User: This site poses a mixed chemical problem: greasy side chains lie among several acids, so a binder has to cover oily surface without leaving charges badly matched. The target is the type IV pilus assembly protein PilZ from Gammaproteobacteria, perhaps a single domain of it, and the binder is a nanobody.
Target sequence: MSEFRKHGRKLVKCAVRLTHKEFGEIVTETRDISETGVFVSCADLVSFVAIGERIQAKLYADCDSVSETHLEVVRLSDEGVGLAFI
Starting nanobody: QVQLQESGGGLVEAGGSLRLSCLGSGLTEPLSIMGWFRQAPGKEREFVASIFELSGRTNYADSVKGRFTISRDNAKNTVYLQMSSLKPEDTAVYYCAGRQKSRRPVWGQGTQVTVSS

Computed backbone of the complex, before any changes:
Amino acid sequence: MSEFRKHGRKLVKCAVRLTHKEFGEIVTETRDISETGVFVSCADLVSFVAIGERIQAKLYADCDSVSETHLEVVRLSDEGVGLAFI
Amino acid sequence: QVQLQESGGGLVEAGGSLRLSCLGSGLTEPLSIMGWFRQAPGKEREFVASIFELSGRTNYADSVKGRFTISRDNAKNTVYLQMSSLKPEDTAVYYCAGRQKSRRPVWGQGTQVTVSS
Repeated sequence: MSEFRKHGRKLVKCAVRLTHKEFGEIVTETRDISETGVFVSCADLVSFVAIGERIQAKLYADCDSVSETHLEVVRLSDEGVGLAFI
Repeated sequence: QVQLQESGGGLVEAGGSLRLSCLGSGLTEPLSIMGWFRQAPGKEREFVASIFELSGRTNYADSVKGRFTISRDNAKNTVYLQMSSLKPEDTAVYYCAGRQKSRRPVWGQGTQVTVSS
């Protein structure tokens, strides 16, 4: 069984600026990106956010673009936070 | 009941320094994140700085980087904002805020900082 296409995820480190009215701005990186969301390796967020919480994000692709999006916390783990595109 | 109380605001000349303090009470466990926000008259409240309990990592708004320093004393449930090289545009009511995981944020009442030119 081939695992490489099972989840549709790519290991992509992009800078991401997370913005929330109540915690301000946090700059970190994605660990992986898929059609439906991103995973952010930031243990500090795990201790702070809850499943279902909505967060604004600016994703910095390549050299210039800022992709603005809205995310929802869908998974918490010891290493970081899974966020779904809304 | 968690409560936050700011102190240390006041009037200061441009280029001067102030240290704000925020004392937490009613805590059964440390707040996961604490921070400072400010609101000038007629403007929206804006983020200034924050500090995570777990790692001690700090975050700053671009407008205050290099001039303001946030720090935390968990033994006293206190967070500080050391402000230096103050400018008239730093004039605002400064609010302390914090939250425990999965709970609504707690806000202080605010302390006025006025920077004269």
How far can I trust what we say about changes to it?

Expert: Treat it as modelling: the structures and the shifts in binding are all computed, and none has been measured. Residues are counted straight along each chain, not by an antibody scheme. The starting nanobody has no reliably predicted placement on the target, so its contacts can't be read at first. Each variant is compared with the incumbent, the best design so far.

User: Start with Ser32 to Thr in CDR1 and Ser102 to Val in CDR3, made together. Both swap a small polar residue for a bulkier one. What happens?

Expert: The pair is expected to hurt binding, so the starting design stays the incumbent. Neither the old nor the new residues have a dependable predicted position against the target, so the contacts can't explain the result, and the two mutations can't be separated.

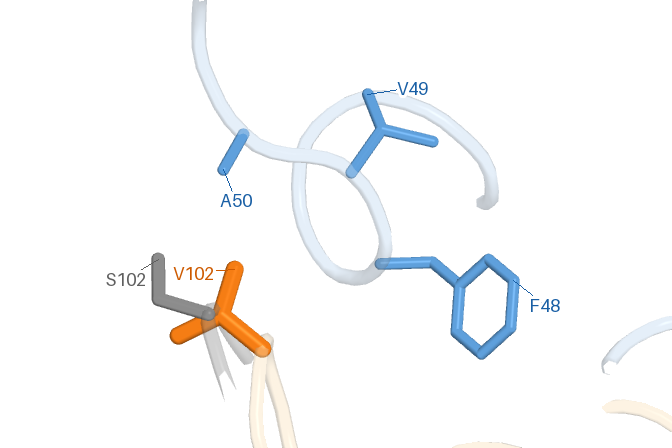
Ser102 to Val, with the old side chain in gray, the new one in orange, and target residues Phe48, Val49 and Ala50 in blue. The close-ups each come from a single predicted structure, whose polar contacts are dashed; the description keeps to bonds found in a majority of the models.

User: Next, Phe52 to Met in CDR2 with Lys101 to Arg in CDR3. One trades an aromatic ring for a flexible chain, and the other keeps a positive charge. Does the model favor them?

Expert: Yes, this variant is more likely to bind, by the model, and both mutations carry forward. The complex now has a readable pose. Met52 lies against the target's Ile26 and Asp44, while Arg101 pairs backbone to backbone with Ser47. Methionine's flexible, greasy side chain plausibly suits Ile26, but the two mutations arrive together, so neither can claim the gain.

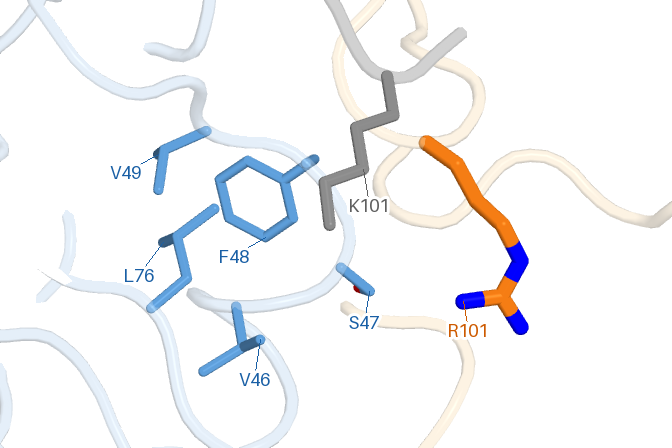
Lys101 to Arg, near target residues Ser47, Phe48 and Val49.

User: On that incumbent, take Ser32 to Asp in CDR1 and Leu54 to Val in CDR2. What do a new negative charge and a shorter greasy side chain do?

Expert: Together they are predicted to be severely damaging, and the incumbent stands. In it, Ser32 hydrogen-bonds to the backbone of the target's Ser47 and touches Phe48, while Leu54 rests against Asp44. The variant has no trustworthy pose. An added acid near Asp44 may be unwelcome, though the model doesn't show which mutation does the harm.

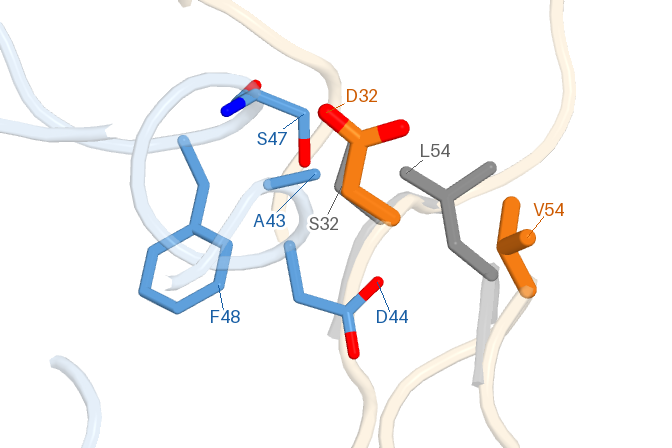
Ser32 to Asp and Leu54 to Val, with the variant laid onto the earlier design's pose, near target residues Asp44, Ser47 and Phe48.

User: Now a single mutation, Asn59 to Ser, at the far end of CDR2. Is a smaller polar side chain enough there?

Expert: It ranks lower, so Asn59 stays. In the incumbent, Asn59 covers the target's Glu25 and Ile26, and its side chain hydrogen-bonds to the backbone of Val27. With serine, the predicted placement is no longer dependable. Serine is polar too, but its shorter side chain probably can't do both jobs.

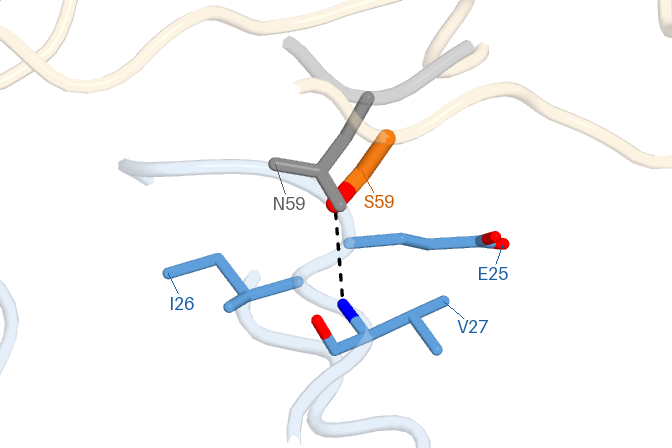
Asn59 to Ser, near target residues Glu25, Ile26 and Val27.

User: What about Ser55 to Arg in CDR2 together with Arg99 to Gln in CDR3? That adds a positive charge in one loop and removes one from another.

Expert: The variant is far less likely to bind, by the model, and is dropped. The incumbent's Ser55 hydrogen-bonds to Asp44 through both its backbone and its side chain. Arg99 forms salt bridges with the target's Glu22 and Glu53 and also engages Phe48. No reliable pose survives the change. Neutral glutamine can't replace those salt bridges, which may be part of the cost, but the Ser55 mutation is mixed in.

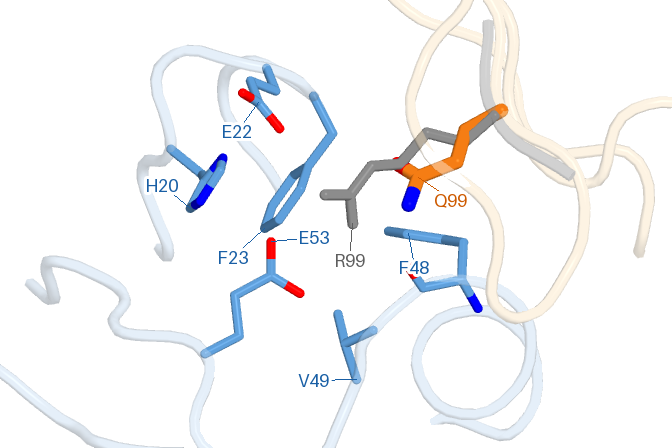
Arg99 to Gln, with the variant laid onto the earlier design's pose, near target residues Glu22, Phe48 and Glu53.

User: Keep Ser55, then, and try Arg99 to Ile with Ser102 to Glu, both in CDR3. Could a greasy residue at 99 work beside Phe48?

Expert: This pair is expected to hurt badly, and the incumbent is unchanged. Isoleucine could in principle suit Phe48, but it has no charge to offer Glu22 and Glu53. Ser102 makes only slight contact with the target's Ala50, so it has less to lose, although a new acid there might do harm of its own. The variant's pose is too uncertain to divide the blame.

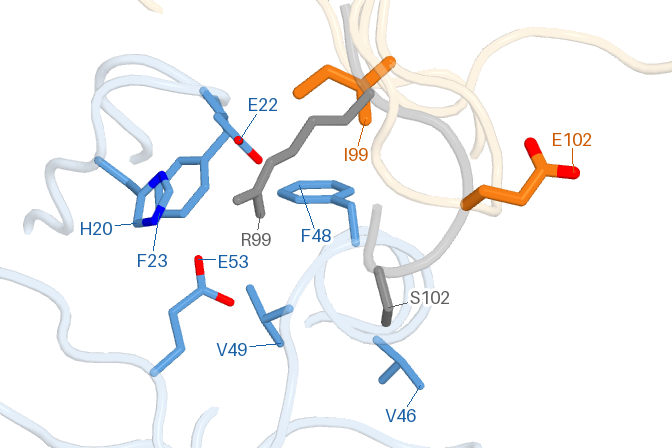
Arg99 to Ile and Ser102 to Glu, near target residues Glu22, Phe48, Ala50's neighbor Val49, and Glu53.

User: Back in CDR2, consider Ser50 to Thr with Asn59 to Asp. The second keeps nearly the same shape but brings a negative charge.

Expert: It ranks much lower and isn't kept. Ser50 has only light contact with the target's Phe23 and Glu25, whereas Asn59 holds the Glu25, Ile26 and Val27 contacts described earlier. The variant has no dependable pose. Aspartate's charge near Glu25 is a likely problem, though the threonine may contribute.

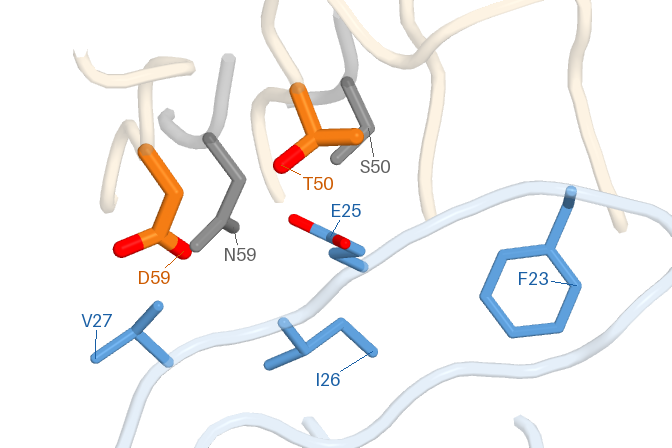
Asn59 to Asp and Ser50 to Thr, near target residues Phe23, Glu25, Ile26 and Val27.

User: Next come Ser32 to Gly in CDR1 and Arg57 to Lys in CDR2. The first removes a side chain, and the second keeps the charge. How does the variant fare?

Expert: It is predicted to be advantageous, and both mutations join the incumbent. Gly32 gives up the hydrogen bond to Ser47's backbone and keeps only faint contact with Ser47 and Phe48. Lys57 still hydrogen-bonds to Val27's backbone, as Arg57 did. Elsewhere, the binder's Ile33 now meets Ile26, and Leu54 gains a backbone hydrogen bond to Asp44. Those gains may outweigh the loss at 32, but the pair can't be split.

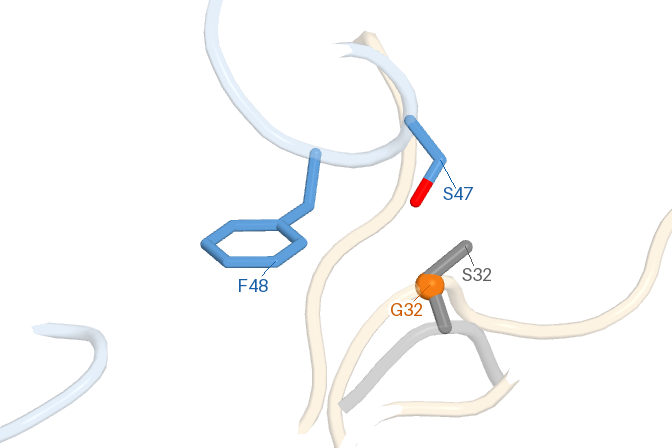
Ser32 to Gly, near target residues Ser47 and Phe48.

User: Arg99 to Gly, on its own, strips that CDR3 position to the backbone. What does it tell us?

Expert: It is predicted to be severely damaging, and here nothing else changes. The incumbent's Arg99 lies along the target's Glu22 and Phe23 and forms a salt bridge with Glu53. Glycine has no side chain to do any of this, and the confident pose disappears. Arg99 stays.

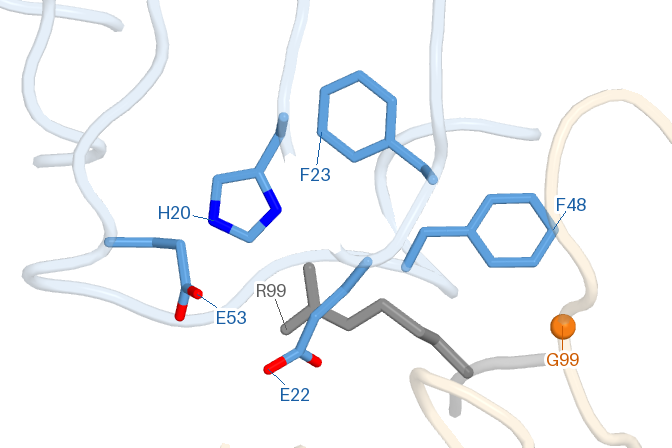
Arg99 to Gly, near target residues Glu22, Phe23, Phe48 and Glu53.

User: And Ser55 to Leu in CDR2, also alone? It exchanges a small polar side chain for a greasy one beside an acid.

Expert: This one is predicted to be tolerated: it ranks about level with the incumbent, which keeps Ser55. The side chain's hydrogen bond to Asp44 is lost, but the backbone one remains. Ile33 also loses its contact with Ile26. The backbone bond may be the more important link at 55, since losing the other costs so little.

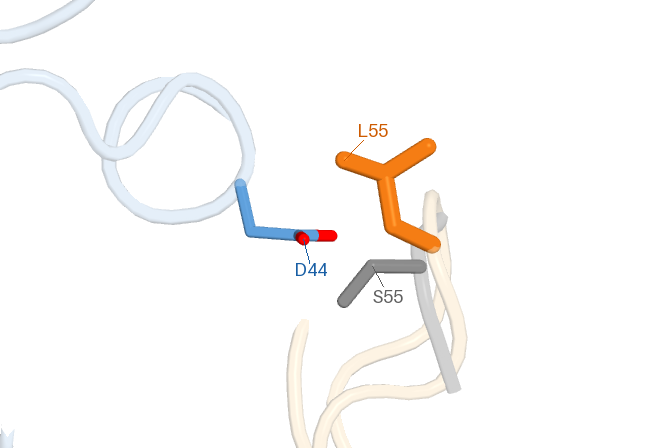
Ser55 to Leu, near target residue Asp44.

User: Return to 59 with a single mutation, Asn59 to Leu. Would a greasy side chain suit Ile26 better?

Expert: The model expects it to hurt badly, so asparagine remains. Leucine is similar in size and might seem a match for Ile26, but its side chain can't hydrogen-bond to Val27's backbone. The variant loses its reliable pose, which suggests that grease alone doesn't meet the need here.

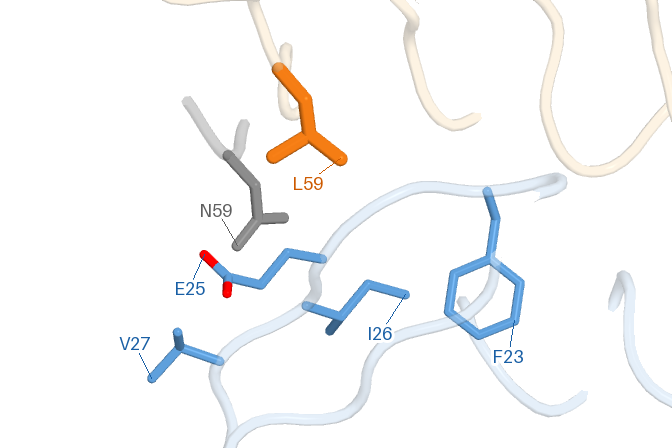
Asn59 to Leu, near target residues Phe23, Glu25, Ile26 and Val27.

User: Now Met52 to Ile in CDR2 plus Arg103 to Phe in CDR3. One changes the shape of a greasy side chain, and the other replaces a charge with a ring.

Expert: The variant ranks far lower, and neither mutation is kept. Met52 touches the target's Ile26, Cys42, Asp44 and Phe48; Ile52 keeps only Asp44 and Phe48. Arg103 sits against Ala50 and Glu53, while Phe103 finds no lasting contact. Leu54 also loses its hold on Asp44. Stiffer isoleucine may reach less of the surface, but the two effects are tangled.

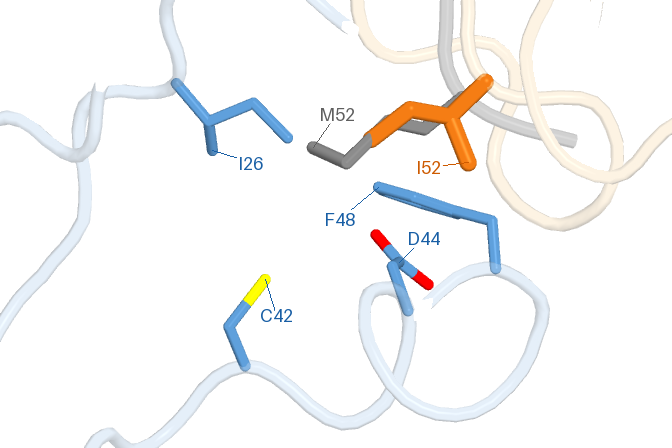
Met52 to Ile, near target residues Ile26, Cys42, Asp44 and Phe48.

User: Try Asn59 to Trp with Gln100 to Leu in CDR3. Can a large aromatic ring make up for losing the amide at 59?

Expert: Not by the model, which finds the pair much less likely to bind. Trp59 still covers Glu25 and Ile26 and adds Val27, but the hydrogen bond to Val27's backbone is gone. Position 100 has only weak contact before and after. Lys57, Leu54 and Ile33 each lose a contact as well. More surface at 59 doesn't seem to offset these losses, and the incumbent holds.

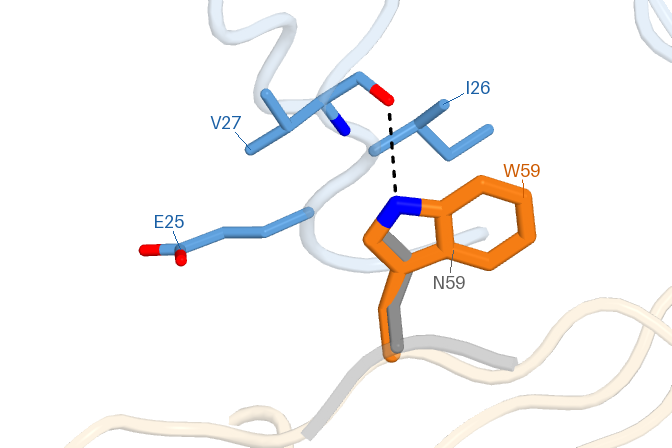
Asn59 to Trp, near target residues Glu25, Ile26 and Val27.

User: Next, Ser55 to Asp in CDR2 and Arg99 to Lys in CDR3. Lysine keeps the positive charge, so is charge all that 99 needs?

Expert: The combination is predicted to be severely damaging, but it can't settle that question. Asp55 puts a negative charge where Ser55 meets Asp44, so repulsion is a plausible cost. Lysine may also be a poorer stand-in for Arg99 at Glu22, Phe23 and Glu53. With no dependable pose, the shares stay unknown, and both original residues remain.

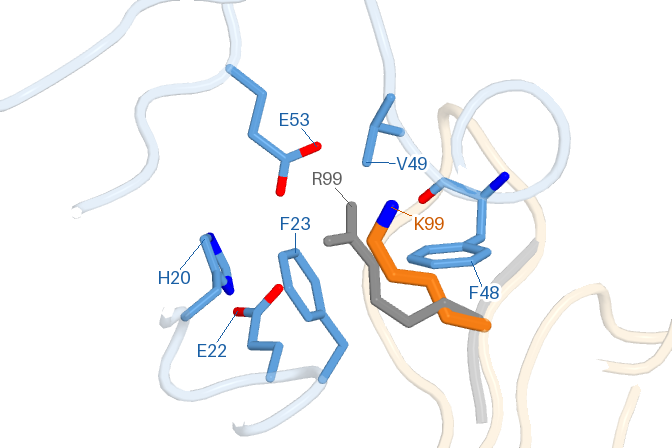
Arg99 to Lys, with the variant laid onto the earlier design's pose, near target residues Glu22, Phe23 and Glu53.

User: Pro105 to Ser, alone, near the end of CDR3. What does swapping a greasy ring for a small hydroxyl do?

Expert: It ranks higher and becomes part of the incumbent. Pro105 only rests against the target's Glu22; Ser105 keeps that contact and adds a hydrogen bond to it. A polar group beside an acid is a sensible match and probably helps. Lys57 loses its hydrogen bond to Val27's backbone, yet the overall prediction still improves.

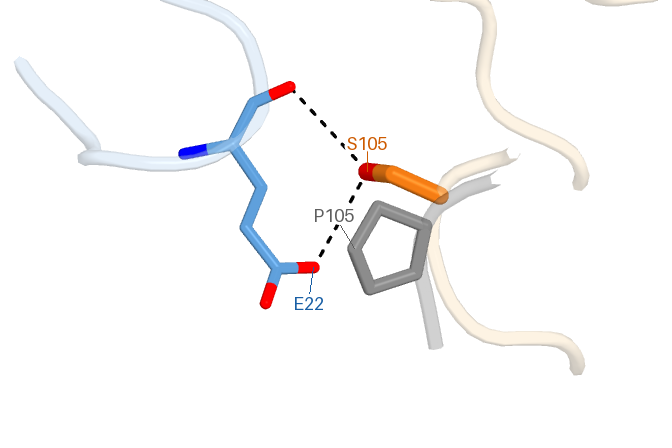
Pro105 to Ser, near target residue Glu22.

User: Then Leu54 to Met and Asn59 to Glu, both in CDR2. Does a longer greasy side chain combine well with an acid at 59?

Expert: The pair is expected to hurt, so the incumbent keeps Leu54 and Asn59. Met54 holds on to Asp44 and also reaches Ala43. Glu59 touches Glu25 and Val27 but loses Ile26 and the hydrogen bond to Val27's backbone. Lys57 regains its own bond there, which isn't enough. An acid facing Glu25 is the likelier fault, though the mutations aren't tested apart.

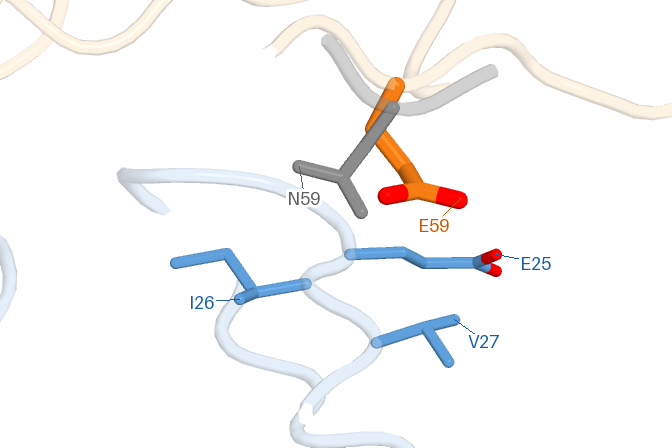
Asn59 to Glu, near target residues Glu25, Ile26 and Val27.

User: Which design comes out on top, and what does it carry?

Expert: The best is the incumbent with Ser32 to Gly, Phe52 to Met, Arg57 to Lys, Lys101 to Arg and Pro105 to Ser. It ranks far above the starting design, with a confidently predicted interface.
Final nanobody: QVQLQESGGGLVEAGGSLRLSCLGSGLTEPLGIMGWFRQAPGKEREFVASIMELSGKTNYADSVKGRFTISRDNAKNTVYLQMSSLKPEDTAVYYCAGRQRSRRSVWGQGTQVTVSS

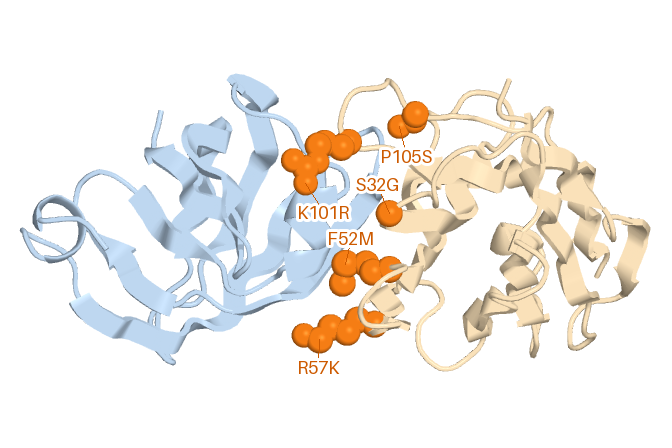
The whole final complex, with the target in pale blue, the binder in pale orange, and the side chains that differ from the start as orange spheres.

User: So what does this target want from a binder?

Expert: The predictions favor arginine at 99, where it can pair with Glu22 and Glu53 while lying against Phe23 and Phe48. Glycine alone is very costly there; glutamine, isoleucine and lysine also fail, but each alongside another mutation. At 59 they favor asparagine, which covers Glu25 and Ile26 and hydrogen-bonds to Val27's backbone. Serine and leucine fall short on their own, and aspartate, glutamate and tryptophan do so in pairs.

Around Ile26 and Phe48, the model favors greasy side chains at 33 and 52, with methionine at 52, though its benefit is never isolated. Near Asp44, Leu54 is worth keeping, and position 55 accepts serine or leucine. At 105, a small polar serine suits Glu22. Glycine at 32 belongs to a winning pair, so its own value is uncertain.

What to avoid, by these predictions, is losing Arg99 or trading away Asn59's hydrogen bond for bulk or grease. New acids facing Glu25 or Asp44 also look risky, although every one tried comes with a second mutation.